Q: The target is a YopX protein domain-containing protein, with the sequence MKLKDFNFRIYDEKFVGCSDKLCKCHQTKFIYGDEAKTRLSELDENAIINLCTNYKDINGKKVYEGDIVKVKAPNYEELVIIDWRDSENKFVALKGKWKYEYNFHETLYGEFDIDKCEYLNTFEVVGNIYENEDLLKE

The starting minibinder is GSSSSSSSSLSRRMQRDRNRFKAFFQYYLAQNGLDADDEEDQQQFQQLLQQLEKVYERAAKRKQQ

A: All binding verdicts here come from modelled complexes, so structures and outcomes alike are computed, not measured.

Q: Would changing the binder by R16F, F24V, L48K and V55I alter its binding?

A: Yes, it is predicted to bind far more weakly, with no reliable pose. The binder's F24 sat among the target's F6, L51, C52, W84 and F91, and its L48 against F6, F8 and K37. Shrinking one and charging the other probably undermines this hydrophobic core, while R16F removes a salt bridge to the target's D86.

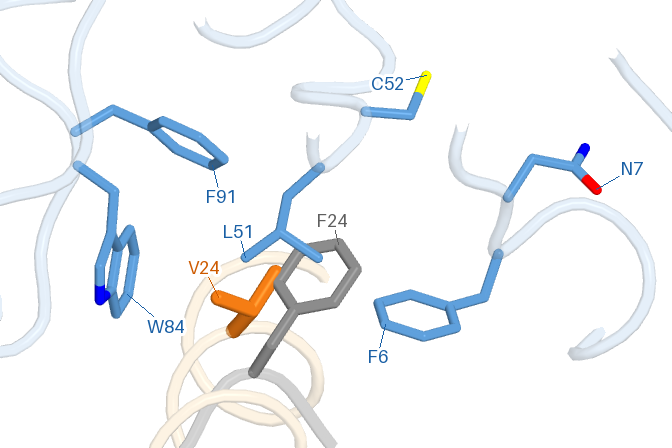
F24V beside target F6, L51, W84 and F91, with the old side chain gray, the new one orange and target residues blue. Throughout, dashed lines are the polar contacts of just the one model drawn; the discussion ignores those that don't recur across predictions.

Q: Is the F24W variant affinity-enhancing, affinity-reducing or neutral?

A: Affinity-reducing, by prediction. In the first helix, W24 keeps the target's F6, L51 and F91 but loses C52 and W84, and the binder's F25 and Y28 come off F6. The larger ring may crowd the pocket.

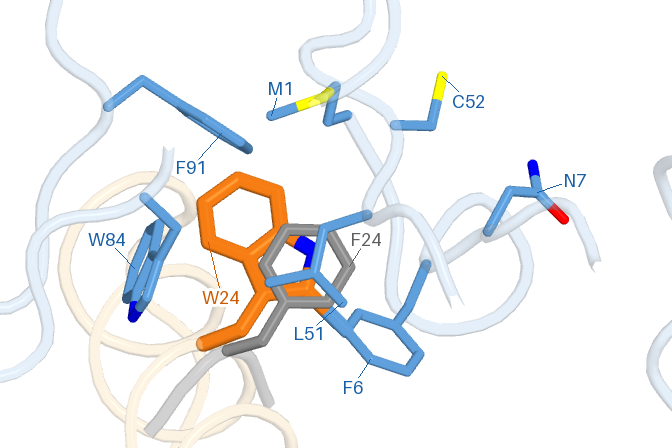
F24W among target F6, L51, C52, W84 and F91.

Q: Does R58V improve binding?

A: No, predicted binding stays about the same. In the second helix, R58 hydrogen-bonds to the target's backbone at S41 and L43, while valine makes no lasting contact. Those bonds seem dispensable, but the parent sequence is kept.

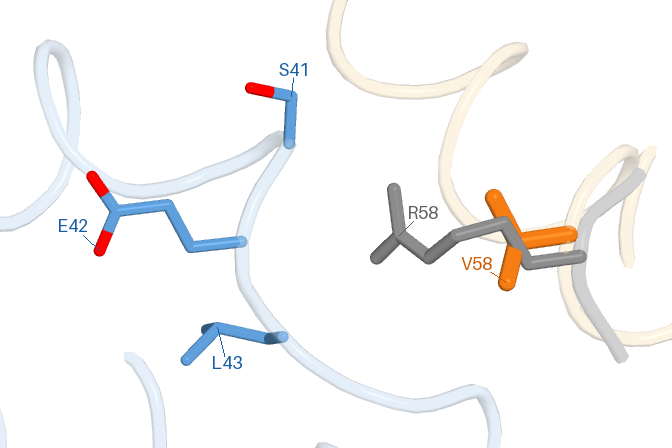
R58V near target S41, E42 and L43.

Q: Would you expect F25Q with R58Q to destabilise the complex?

A: Yes, it is likely destabilised. Residue 25 trades the target's F6 for M1, and Q58 only grazes S41. Since losing R58 was tolerated before, replacing the hydrophobic F25 is the likelier cause.

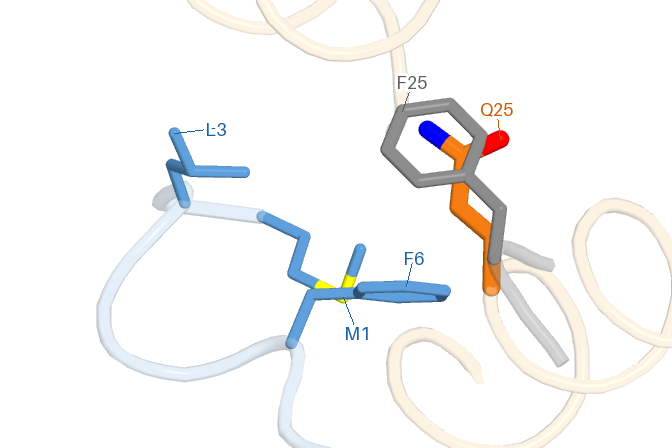
F25Q near target M1, L3 and F6.

Q: How is binding affected by N32K?

A: Positively, in the prediction, and this becomes the parent sequence. Late in the first helix, N32 brushes the target's D5, and K32 brushes M1 instead. Such faint contacts don't explain the gain.

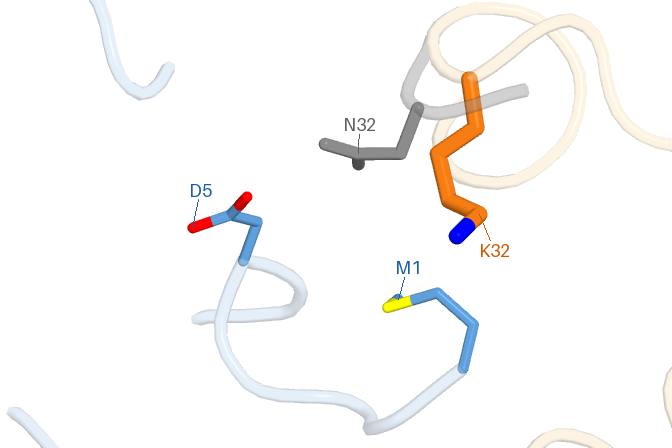
N32K near target M1 and D5.

Q: Would F21Y with Q51S bind any differently from the parent sequence?

A: Yes, far more weakly in the model, which finds no dependable pose. F21 nestled among the target's F8, L40, I49 and L51, where a hydroxyl may be costly to bury. Serine may also fall short of L40 and S41, which Q51 reached.

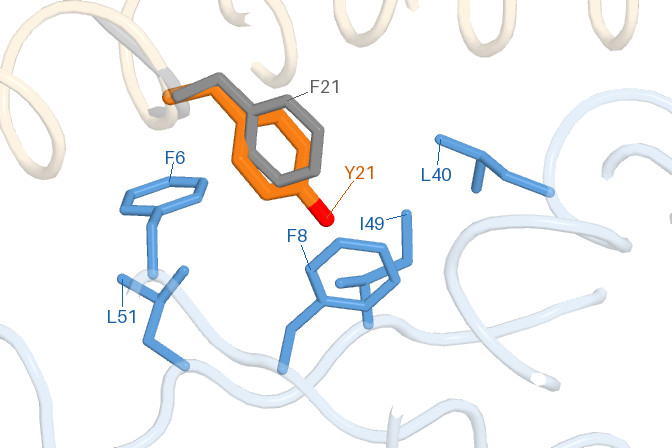
F21Y among target F6, F8, L40, I49 and L51.

Q: How would you classify R13Y, R20F, A23G and F45Q together?

A: As strongly affinity-reducing in the prediction, with the pose uncertain. The arginines bonded to the target's backbone at E45 and I49, and R20 paired with E65. A23 touched the target's D86, and F45 its F6. Losing these contacts could hurt, as could glycine loosening the helix.

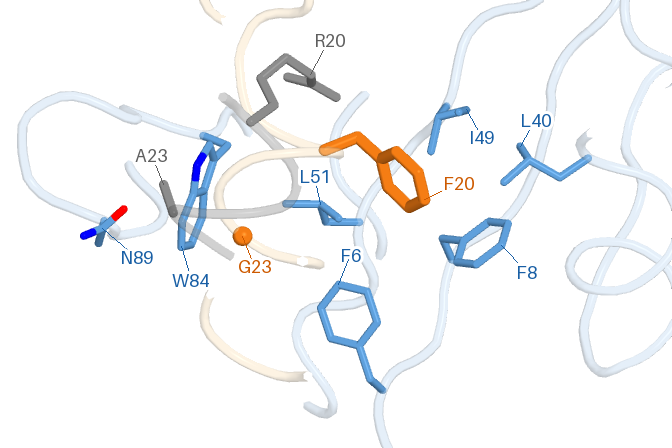
R20F and A23G with target I49, L51, W84 and N89.

Q: Do F24Y, Y28V and L48F make it bind better?

A: Yes, predicted binding goes up, and all three carry forward. Y24 still fills the pocket and adds hydrogen bonds to the target's backbone at N7 and C52, presumably through its hydroxyl. V28 keeps the target's D5 and F6, F48 keeps F6 and F8, and the binder's Y27 gains a backbone bond to T53. No single change can be credited.

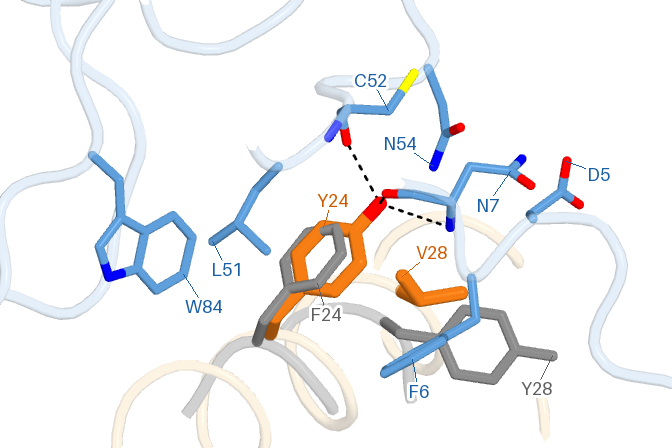
F24Y and Y28V with target D5, F6, N7 and C52.

Q: Would Y27A with V28A destabilise the complex?

A: Yes, severe destabilisation is predicted. Y27 lay against the target's W84 and F91 and bonded to T53, whereas alanine holds none of them. A28 exchanges the target's D5 and F6 for M1. Methyl groups appear too small to cover this surface.

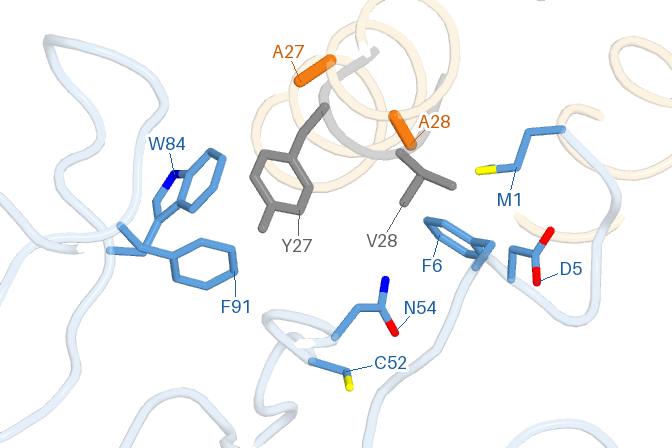
Y27A and V28A with target D5, F6, W84 and F91.

Q: What do R13Y, Y24V, F25Y and Q44R do to binding?

A: Predicted binding falls sharply, and no trustworthy pose emerges. Valine cannot reproduce Y24's ring packing or hydrogen bonds, a plausible cause. Also at stake are R13's bonds to the target's E45 and A47, F25's packing on L3 and F6, and Q44's bond to L3.

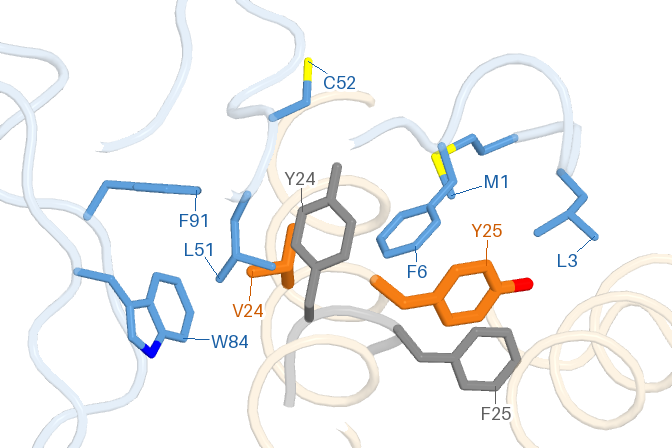
Y24V and F25Y with target L3, F6, L51 and F91.

Q: Would R20S, A23I, Y24L and L52P change how it binds?

A: Yes, much weaker binding is predicted, without a settled pose. R20's salt bridges to the target's E65 and D86 are given up, along with Y24's ring. Isoleucine may crowd the target's W84 and N89, and proline may kink the second helix where L52 met the target's L40.

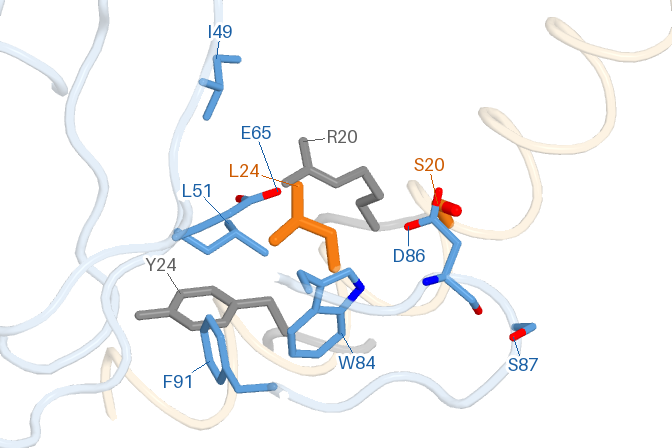
Y24L and R20S, overlaid on the earlier design's pose, with target L51, E65, D86 and F91.

Q: How would you classify D17Q with Q44I?

A: As affinity-enhancing in the model, making it the parent sequence. I44 replaces a hydrogen bond to the backbone of the target's L3 with packing on that leucine, a natural hydrophobic match. Residue 17 still only skims the target's I49, but loses its charge. Either change could be responsible.

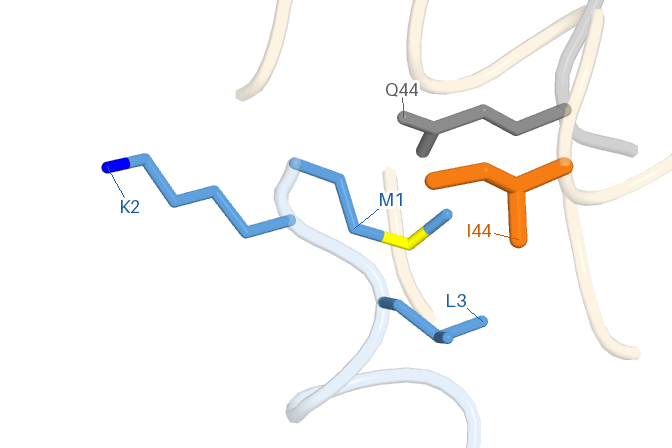
Q44I beside target M1, K2 and L3.

Q: Do R16Q, Q17S, F25M and L52M improve binding?

A: No, predicted binding is much worse. Q16 loses the salt bridge to the target's D86, and S17 leaves I49. M25 keeps the target's F6 and M52 adds I49, but the binder's F21 and F48 lose L40. Flexible methionines may support the core less well.

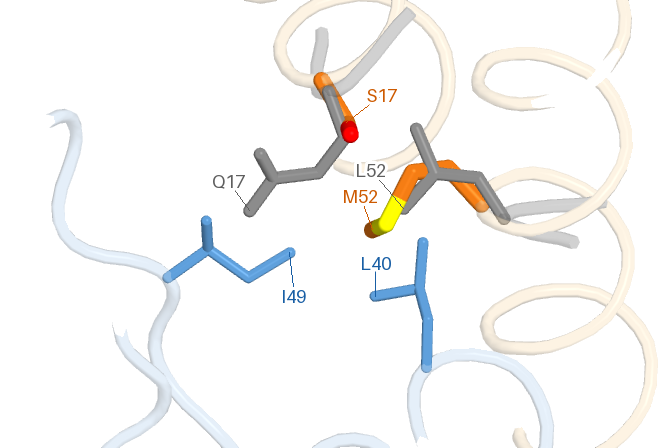
L52M and Q17S near target L40 and I49.

Q: Would R18K, Q26R, K54V and K61R destabilise the complex?

A: No, it is likely stabilised, and all four join the parent sequence. V54 rests on the target's S41, which lysine only grazed, and the binder's Q51 gains a backbone bond to K37. R26 skims the target's N89, while residues 18 and 61 stay clear. Closer packing may help, though no change is isolated.

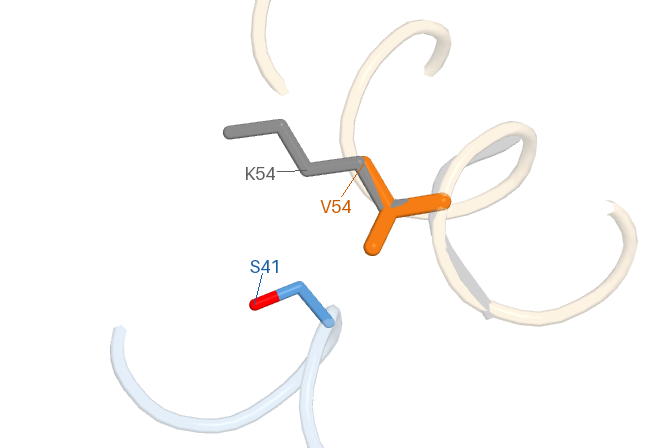
K54V beside target S41.

Q: How is binding affected by Y27E, D41E and L52F?

A: Very negatively, in the prediction. E27 loses the target's T53, W84 and F91, again suggesting that this patch wants a ring. E41 still touches the target's L3 but drops the backbone bond. F52 adds the target's I49, yet the binder's F21 loses F8 and L40.

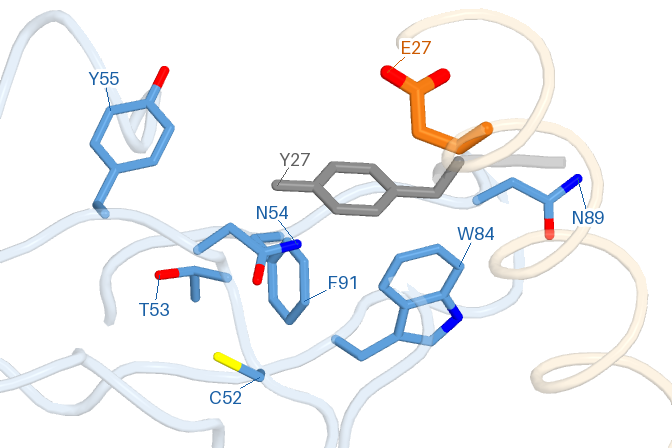
Y27E near target T53, W84 and F91.

Q: Would L34E, I44K, V55E and A59R bind any differently?

A: Yes, far more weakly, by prediction. K44 and R59 bond to the target's backbone at K2 and L43, but residues 55 and 59 both lose its E45. E55 may be repelled by that acidic loop. Residue 34, in the binder's loop, makes no steady contact either way.

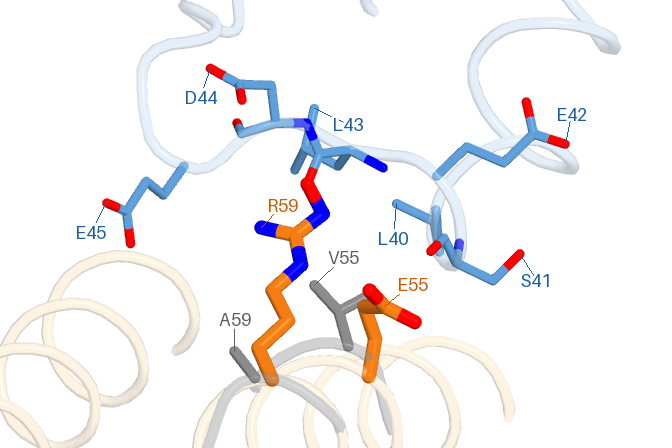
V55E and A59R near target S41, L43 and E45, with the old binder overlaid on the new pose.

Q: Where does A30K with Y56F fall?

A: It is predicted to be strongly affinity-reducing. Residue 30 stays off the target, and F56 touches the target's E45 as tyrosine did. The binder's F21 loses L40 and its D41 loses the bond to L3, but the changed residues' own contacts don't explain the drop.

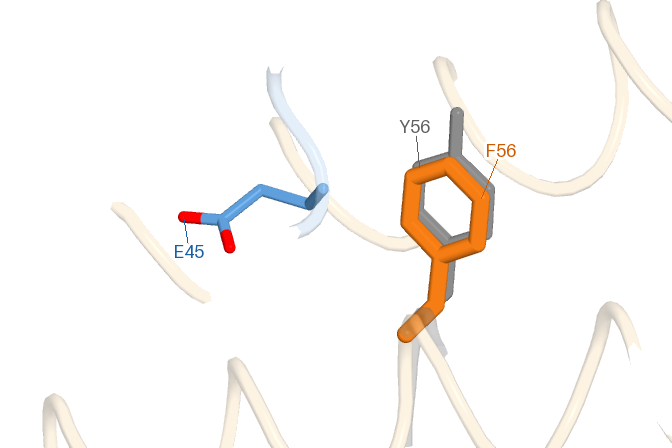
Y56F beside target E45.

Q: Does Y56F with K63V bind better?

A: No, predicted binding is far worse. Here F56 loses the target's E45, and residue 63 has no stable contact before or after. Both variants carrying Y56F suffer, hinting that the hydroxyl matters, though it is never removed alone.

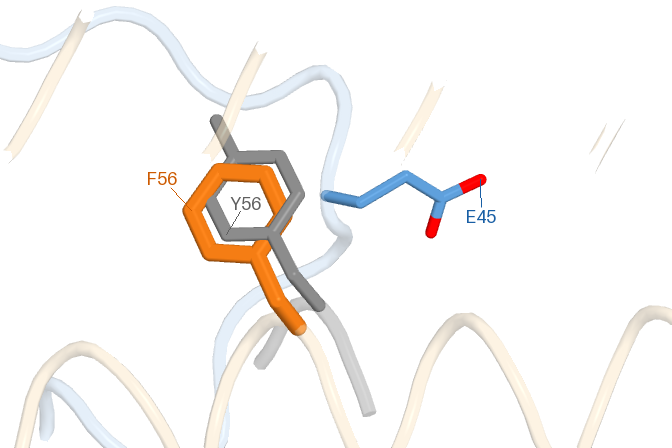
Y56F near target E45.

Q: Would L10N, F21H and V55A destabilise the complex?

A: Yes, substantially, in the model. H21 keeps the target's I49 and L51 but loses F6, F8 and L40, probably being too small and polar. A55 trades the target's S41, L43 and E45 for L40, and N10 loses a faint touch on E45.

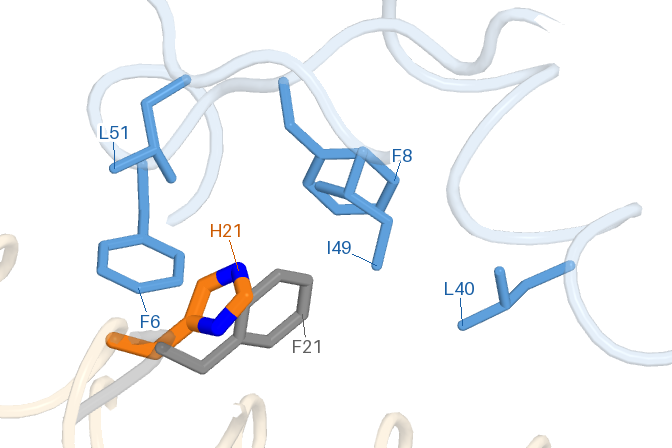
F21H among target F6, F8, L40, I49 and L51.

Q: Which design is best overall?

A: The one carrying D17Q, R18K, F24Y, Q26R, Y28V, N32K, Q44I, L48F, K54V and K61R. It is predicted to bind far better than the start, with a confidently modelled interface. Its sequence is GSSSSSSSSLSRRMQRQKNRFKAYFRYVLAQKGLDADDEEDQQIFQQFLQQLEVVYERAARRKQQ

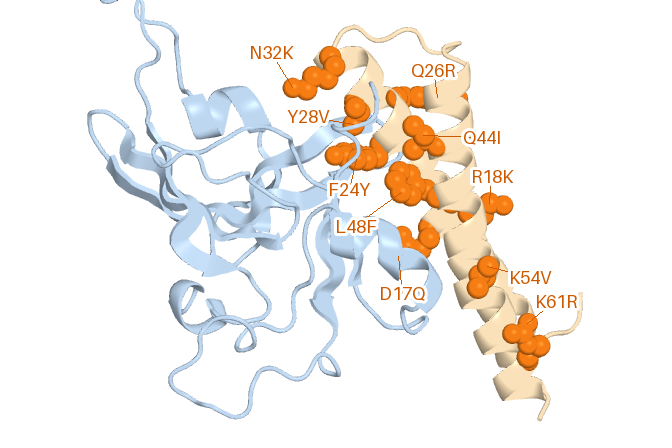
The final complex, with the target pale blue, the binder pale orange and side chains that differ from the start as orange spheres.

Q: What does this target want from a binder?

A: The predictions favor an aromatic core, though most evidence comes from combined changes. The binder's F21, F25, F45 and F48 cover the hydrophobic surface around the target's F6, F8, L40 and L51. Tyrosines at 24 and 27 pack against the target's W84 and F91 while bonding to its backbone.

Around that core, they favor hydrophobic side chains at 44, 52, 54 and 55, arginines at 13 and 20 for polar contacts, lysine at 32 and probably tyrosine at 56. R58 appears optional. They disfavor tryptophan or aliphatic residues at 24, polar replacements at 21 and 25, loss of the ring at 27, and new charges at 48 or 55.